# Substitutions in a minibinder against UPF0235 protein IPM54_15470

The target is UPF0235 protein IPM54_15470 from Polyangiaceae, or possibly one domain of it.

Target sequence: MSQPPNSLPGEWDRLEVSERAGAVRFSVHVRPRSSRSAIIGVRDGSLDVALTSPPAEGAANDELRKLLARAFEVTRRDVNIIVGLASRSKLIEINGITPALVRELLSKAKR

Starting binder sequence: QLYRRYYLFNRFMRQLEQAIEEYRARRAARGGEQGDAEDDEEQQRFQRQLQQLFERYQERLYEEEQQQAQEEGEEAPEEEEHPYAPPPPPPP

Predicted structure:
């Protein structure tokens, strides 16, 4: 049974998450050349993340996969960048988790 | 306002899924994965198609945020540095 939303603070509830075929999708905005690799928050329905990599496509994408795999307790192979390989705005698909678990793990990882 | 962001996101998801299903059907009709150069080019075109859908979604989301700020007289922080604030589309 799904839980009432009031037990989760509003920041992670603002992330727009879609579920289809056993995977979740959400958008991410990348801040490159940051001092650390971290999930920052939610901005305009998208997950806001900081990466240390320069804005080169391959390095930032690999760092993003690692960050999300760690945060969502999945393998890097479960994390796919569907859209935006060469862009700071990316659409992510993660196999094997649900929208509720996404929000729960974000709440735990951030605090 | 929150309903409009939710509506735009879900419309984008439906468009995205339709594009993905059509691409997968084309690949399956050709006997599955083939690693030749034309298959690589088709995949790149597909990725650009998805990118365009994503960019249109973000533009609509940005325009909706601007229209709501003007309509309510709210002093929204101007997001000239906003990462999702693309330049206006070129004229037709």
């Amino acid at each position: 049974m799904s839980q009432p939303p009031n037990s989760l603070p509003g920041e992670w509830d603002r992330l727009e998450v879609s579920e289809r075929a056993g995977a979740v999708r959400f958008s991410v905005h990348v801040r490159p050349r940051s001092s650390r690799s971290a999930i920052i928050g939610v901005r305009d329905g998208s997950l806001d993340v900081a990466l240390t990599s320069p804005p080169a496509e391959g390095a930032a994408n690999d760092e993003l996969r690692k960050l999300l795999a760690r945060a969502f307790e999945v393998t890097r192979r479960d994390v796919n960048i569907i859209v935006g390989l060469a862009s700071r705005s990316k659409l992510i698909e993660i196999n094997g988790i649900t929208p509720a678990l996404v929000r729960e793990l974000l709440s735990k990882a951030k605090r | 306002q929150l309903y409009r962001r939710y509506y735009l996101f879900n419309r984008f998801m439906r468009q995205l899924e339709q594009a993905i299903e059509e691409y997968r059907a084309r690949r399956a009709a050709r006997g599955g994965e083939q690693g030749d150069a034309e298959d690589d080019e088709e995949q790149q075109r597909f990725q650009r198609q998805l990118q365009q859908l994503f960019e249109r979604y973000q533009e609509r989301l940005y325009e909706e945020e601007q229209q709501q700020a003007q309509e309510e007289g709210e002093e929204a922080p101007e997001e000239e540095e906003h990462p999702y604030a693309p330049p206006p589309p070129p004229p037709p």

All structures and binding outcomes here are computational predictions, and none has been measured.

## Helix 1 and the target's arginines

What happens when the first helix of the starting binder takes the substitution Glu17Tyr? It is predicted to be helpful. The glutamate forms salt bridges with the target's Arg20 and Arg25. Tyrosine gives these up, but lies against both arginines and hydrogen bonds to target Ser18 and Arg25. Arginine offers a broad, flat surface as well as a charge, and a ring with a hydroxyl may make good use of it. This variant becomes the parent sequence, the best design so far, on which the next trial is built and against which it is judged.

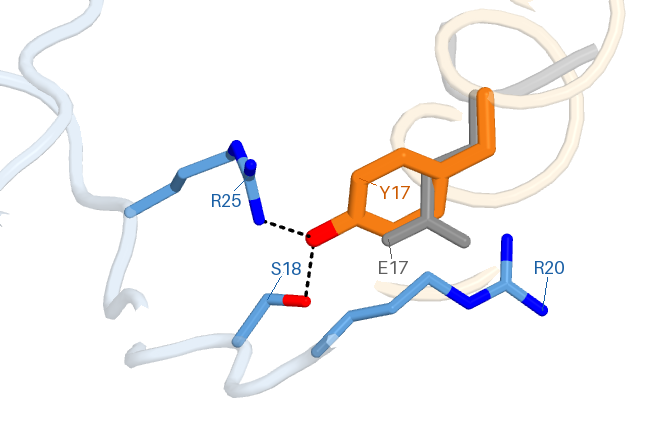
Glu17Tyr, with the old side chain in gray, the new one in orange, and target Ser18, Arg20 and Arg25 in blue. The close-ups each come from a single predicted structure, whose polar contacts are dashed; the description keeps to bonds found in a majority of the models.

## Both helices along the target's strands

Can the binder take Phe12Leu in helix 1 together with Leu50Lys in helix 2? The pair is predicted to be very harmful. In the parent sequence, Phe12 rests on the target's Leu91 and Leu50 on its Val83, while the variant has no reliable bound arrangement. Shrinking one hydrophobic side chain and charging another could each weaken this nonpolar patch, and the trial cannot separate the two. Neither is kept.

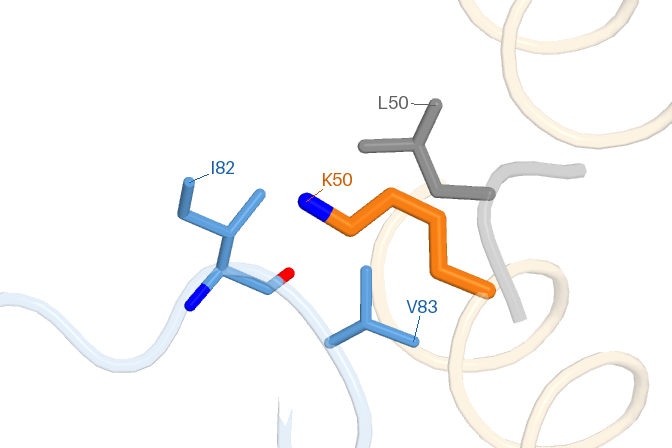
Leu50Lys beside target Ile82 and Val83, with the variant overlaid on the parent's pose.

What about Gln47Met alone, in helix 2? The prediction is that it does great harm, so it is dropped. The glutamine only grazes target Ile82, yet with methionine the binder can no longer be placed with confidence. So light a contact does not explain so large a loss.

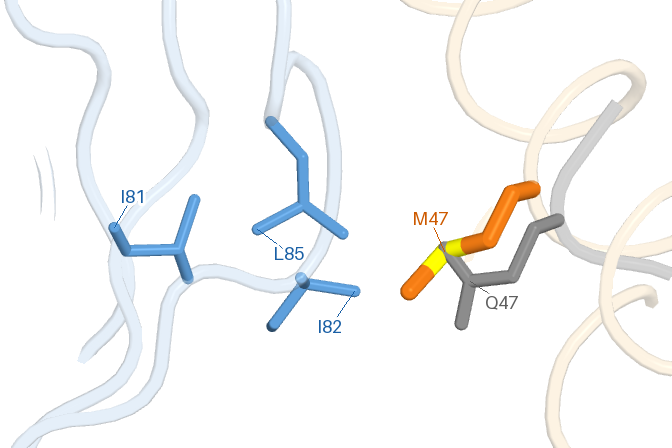
Gln47Met, superimposed on the parent's pose, with target Ile81, Ile82 and Leu85.

How do two new aromatic rings fare, Leu2Tyr in helix 1 and Gln51Phe in helix 2? Together they are predicted to be strongly harmful. The binder's Leu2 just brushes target Arg14 and Glu16, and its Gln51 sits against target Val83. A phenylalanine next to a valine sounds reasonable, but no convincing complex emerges. One of the rings may be too bulky for its site, and the parent sequence stands.

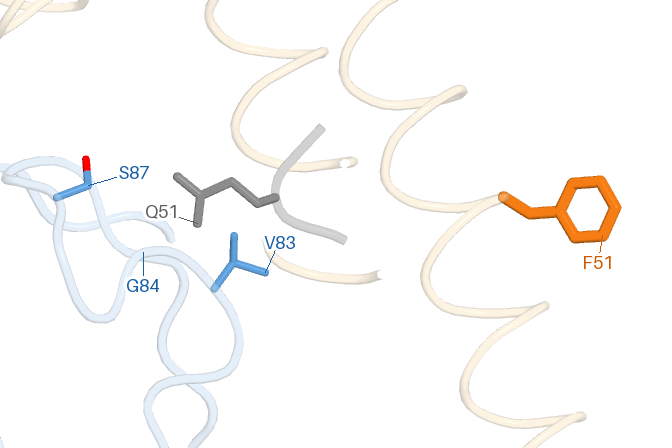
Gln51Phe near target Val83, Gly84 and Ser87, with the variant set onto the parent's pose.

Suppose Phe9Leu in helix 1 is combined with Leu50Gln in helix 2: what follows? This too is predicted to be very harmful, and it is discarded. The binder's Phe9 spans target Glu16, Val17 and Ser18, where a loop runs into a strand, and its Leu50 covers target Val83. The variant's position on the target is uncertain. Both polar replacements of Leu50 accompany large losses, which suggests a need for a hydrophobic residue there, although neither is tested alone.

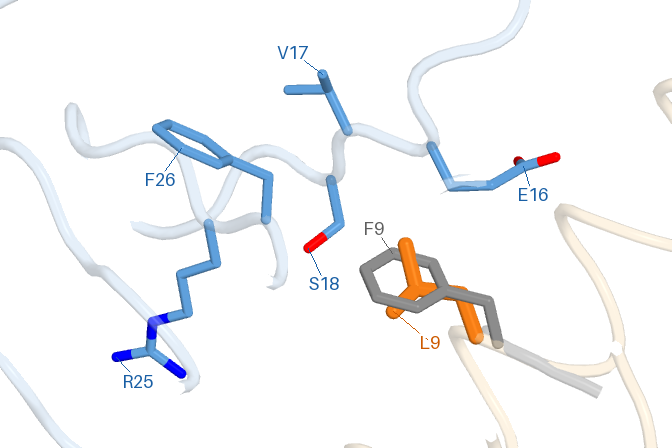
Phe9Leu with target Glu16, Val17, Ser18, Arg25 and Phe26.

What comes of Leu2Met near the binder's N-terminus, along with Phe54Leu in helix 2? The combination is predicted to be severely harmful. Position 2 goes from a faint contact to no lasting one. The binder's Phe54, by contrast, touches target Ser27, Val83, Ser89, Lys90 and Leu91, and leucine fails to reach Ser27 and Leu91.

The changes spread to helix 1, where Tyr6 leaves target Glu16, Leu16 leaves target Leu91, and Tyr17 loses its hydrogen bond to target Ser18. New contacts from binder Gln51 to target Ser87 and from binder Leu61 to target Asp44 do not make up the difference. Losing the ring is the likelier cause, but both substitutions are set aside.

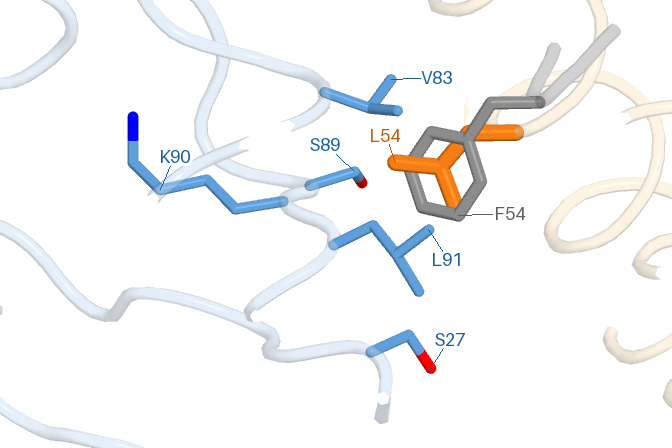
Phe54Leu among target Ser27, Val83, Ser89, Lys90 and Leu91.

Does position 47 respond differently to a charged side chain, as in Gln47Arg? It does not, for arginine is also predicted to be very harmful. The glancing contact with target Ile82 gives way to a complex that cannot be modelled reliably. Since a nonpolar and a positive replacement each fail alone, the neutral amide may matter more than its contact suggests. Gln47 stays.

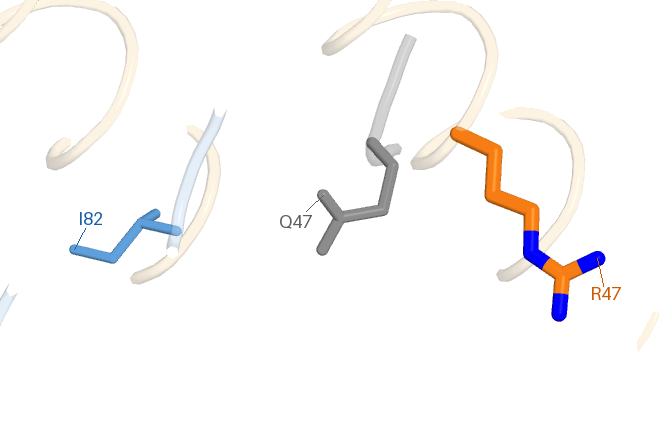
Gln47Arg next to target Ile82, overlaid on the parent's pose.

What do Phe9Trp in helix 1 and Gln51Glu in helix 2 do together? They are predicted to be helpful. Tryptophan keeps the contacts with target Glu16, Val17 and Ser18, and its larger ring system extends to target Arg25, Phe26 and Leu91. The binder's Glu51 still lies on target Val83 and adds a hydrogen bond to the backbone of target Gly84, while its Gln47 now bonds to the backbone of target Ile82. The broader packing is an appealing explanation, but the credit belongs to the pair. Both join Tyr17 in the parent sequence.

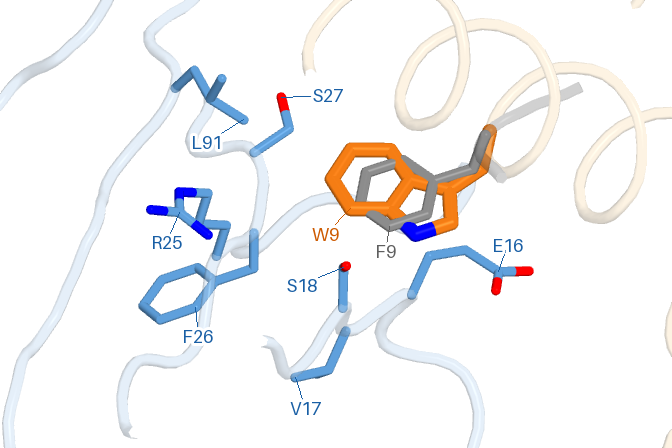
Phe9Trp with target Glu16, Val17, Ser18, Arg25, Phe26, Ser27 and Leu91.

How does this new parent respond to Tyr6His in helix 1 and Phe54Lys in helix 2? The change is predicted to be highly harmful and is not retained. The binder's Tyr6 hardly meets target Glu16 at this stage, whereas Phe54 still covers the patch around target Val83 and Leu91. The variant finds no dependable binding position. Lysine puts a flexible, charged chain in place of a flat, nonpolar ring, and alongside the leucine result this suggests that the site prefers an aromatic residue.

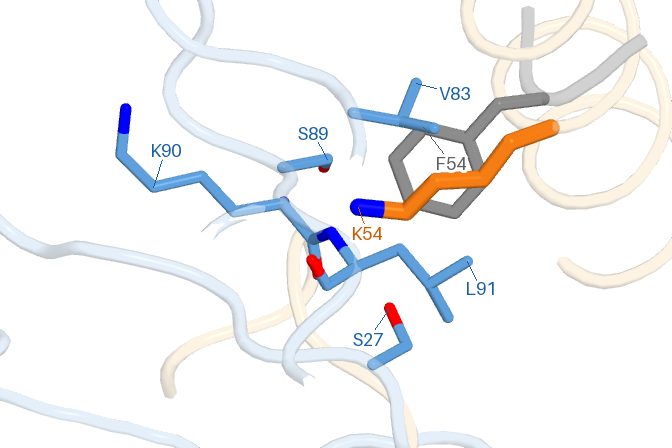
Phe54Lys, placed on the parent's pose, with target Ser27, Val83, Ser89, Lys90 and Leu91.

## The face of helix 1 and its edges

What if Met13Arg, in the middle of helix 1, comes with Glu79Gln in the binder's tail? These are predicted to be very harmful, and both are dropped. Met13 nestles against target Ser18 and Arg25, Glu79 has no stable contact, and the variant yields no trustworthy complex. Suspicion falls mainly on position 13, where a new positive charge would sit beside the target's Arg25.

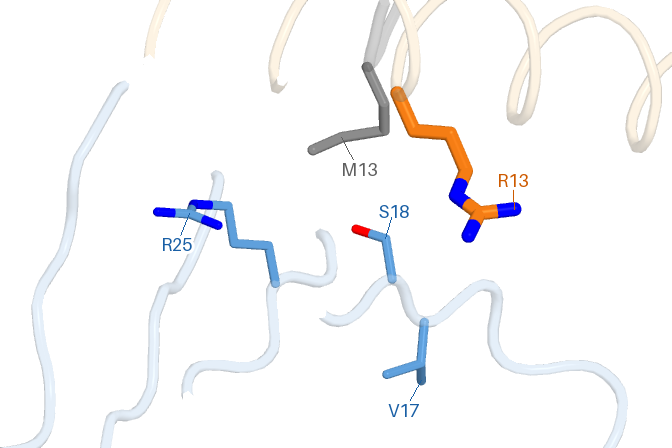
Met13Arg with target Val17, Ser18 and Arg25.

What is the effect of Tyr17Leu, paired with Tyr84Asp in the tail? The pair is predicted to be harmless, leaving the design about level. Position 84 makes no steady contact in either form. Leucine still leans on target Arg20, but loses the tyrosine's hydrogen bonds and its packing against target Arg25. Meanwhile, binder Trp9 trades its contact with target Val17 for a hydrogen bond to target Ser18, and binder Met13 reaches target Leu91. These adjustments may compensate. With nothing gained overall, the parent sequence is unchanged.

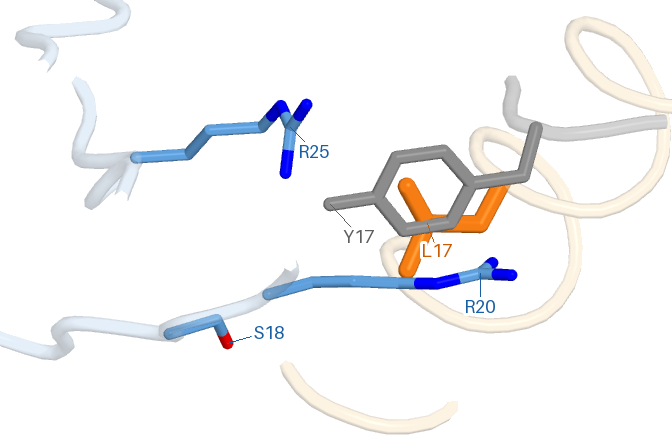
Tyr17Leu beside target Ser18, Arg20 and Arg25.

And what of Leu2Gln with Glu21Asp, far apart along helix 1? This trial is predicted to be helpful, and both substitutions enter the parent sequence. Neither residue at position 2 holds on to the target, and the shorter Asp21 keeps the glutamate's salt bridge to target Arg20. The one new feature is that binder Arg24 comes close to that same arginine, which would ordinarily be repulsive. The contacts leave this gain unexplained.

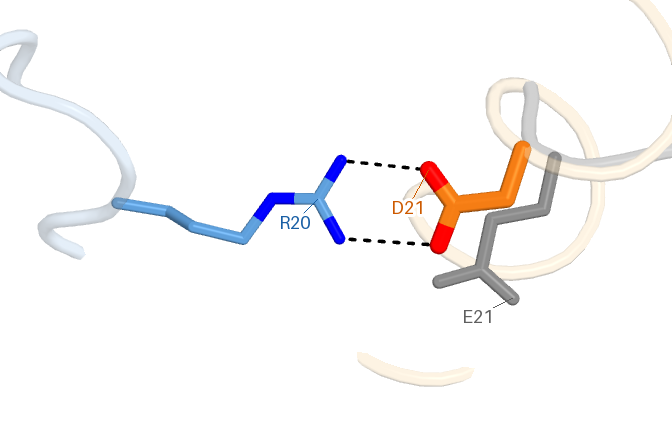
Glu21Asp with target Arg20.

How does helix 1 fare with Tyr6Asn and Trp9Arg? The two are predicted to be very harmful. Asparagine scarcely reaches target Glu16, on which the tyrosine rests. Arg9 forms a salt bridge with that glutamate, but gives up the tryptophan's contacts with target Val17, Ser18, Arg25, Phe26 and Leu91. Binder Arg5 also slips off target Asp44. A charge pair at the edge appears to be poor compensation for broad aromatic packing, and the variant is abandoned.

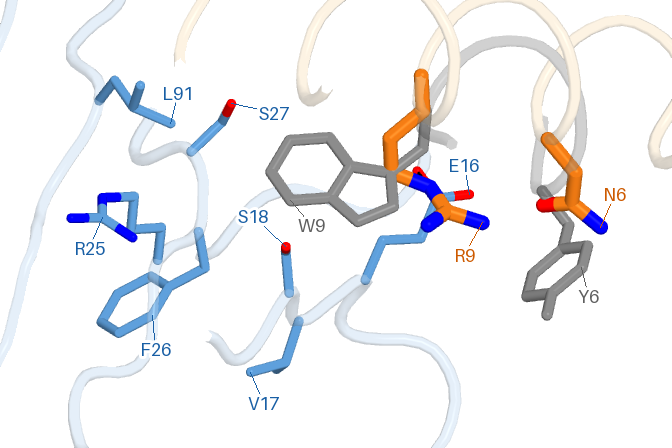
Trp9Arg and Tyr6Asn with target Glu16, Val17, Ser18, Arg25, Phe26, Ser27 and Leu91.

What happens when Tyr6His returns, this time with the reversal Asp21Glu? The prediction is a harmless change with no clear benefit, so the parent sequence stays. Histidine lies on target Glu16 as tyrosine does and adds hydrogen bonds to it. Glu21 keeps the salt bridge to target Arg20, and binder Arg24 is no longer close to that arginine. A tidier set of contacts, then, need not mean a better design. The tolerance of His6 here also points to Phe54Lys as the likely cause of the earlier loss.

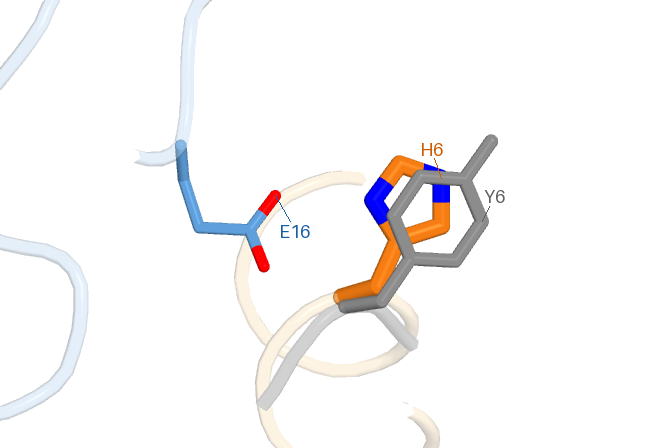
Tyr6His beside target Glu16.

## Around the target's Arg25, Ser89 and Leu91

What follows from Trp9Phe together with Leu16Asp, both in helix 1? They are predicted to be strongly harmful and are not carried forward. The binder's Trp9 and Leu16 both touch target Leu91, and without them no well-defined complex appears. Earlier parents are modelled in a bound position with Phe9, so the aspartate is the stronger suspect. Holding a carboxylate against a leucine means shedding water with no polar partner in return.

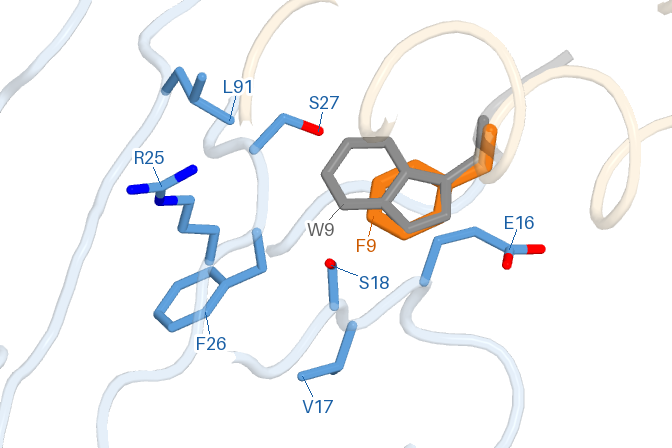
Trp9Phe with target Glu16, Val17, Ser18, Arg25, Phe26, Ser27 and Leu91.

How about Tyr17Trp in helix 1 with Gln58Glu in helix 2? This pair is predicted to be harmful, though less so than the preceding one. Tryptophan still lies against target Arg20 and Arg25, but lacks the tyrosine's hydrogen bonds. Binder Met13 loses touch with target Arg25, and binder Trp9 again exchanges target Val17 for a bond to target Ser18. At position 58, a faint contact with target Ser89 becomes a hydrogen bond. Because leucine at position 17 also loses the hydrogen bonds and is tolerated, the bulk of tryptophan or the new charge at 58 is a more plausible cause. Neither is adopted.

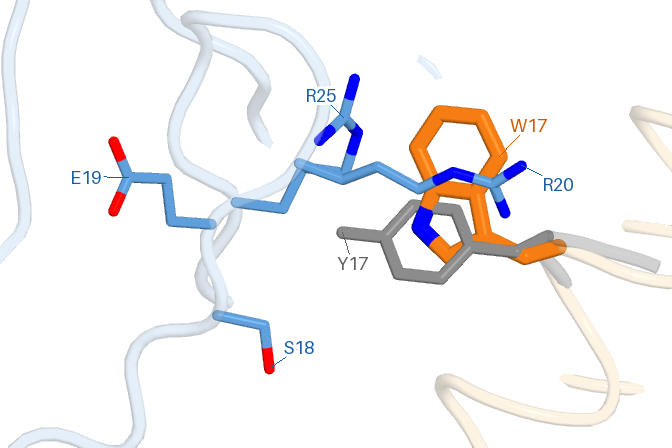
Tyr17Trp with target Ser18, Glu19, Arg20 and Arg25.

What does Leu16Asp do when Trp9 stays and the accompanying substitution is Gln58Ser? The result is again predicted to be very harmful, and the parent sequence is retained. The binder's Leu16 rests on target Leu91, its Gln58 only skims target Ser89, and the variant cannot be positioned with any certainty. Two large losses now share Leu16Asp, which strengthens the inference that a negative charge does not suit this site.

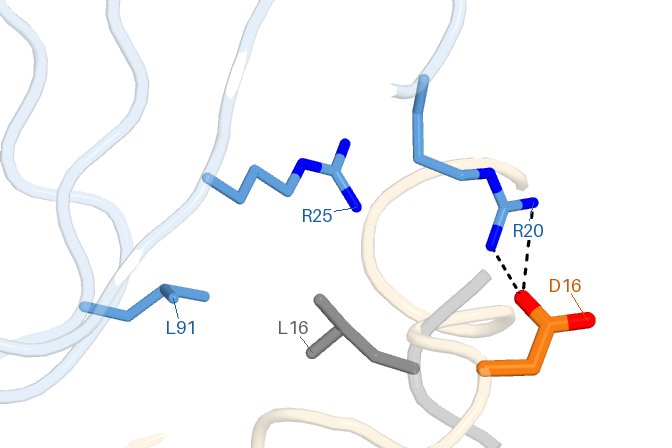
Leu16Asp with target Arg20, Arg25 and Leu91.

## The whole interface

The best design overall carries Leu2Gln, Phe9Trp, Glu17Tyr, Glu21Asp and Gln51Glu. It is predicted to be far better than the starting binder, and its interface is modelled with confidence.

Final binder sequence: QQYRRYYLWNRFMRQLYQAIDEYRARRAARGGEQGDAEDDEEQQRFQRQLEQLFERYQERLYEEEQQQAQEEGEEAPEEEEHPYAPPPPPPP

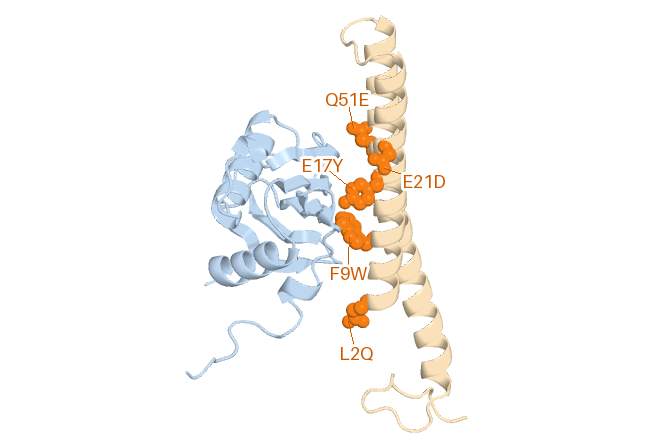
The final complex, with the target in pale blue, the binder in pale orange, and the side chains that differ from the start as orange spheres.

So what does this target want from a binder? The predictions favor a hydrophobic face laid across its strands. Binder Trp9 and Phe54 make the broadest contacts and, with Phe12 and Leu16, surround target Leu91. An uncharged Met13 beside target Arg25 and a nonpolar Leu50 also appear worth keeping, though the evidence for all these positions comes from paired substitutions.

Around that face, the predictions favor tyrosine over glutamate at binder position 17, with leucine apparently tolerated, and glutamine at 47, which bonds to the backbone of target Ile82. Either acidic residue at 21 pairs with target Arg20, position 51 accepts glutamate or glutamine, and position 6 accepts tyrosine or histidine. The changes they argue against are shrinking the rings at 9, 12 and 54, replacing Gln47 with methionine or arginine, and putting a charge at 9, 13, 16, 50 or 54.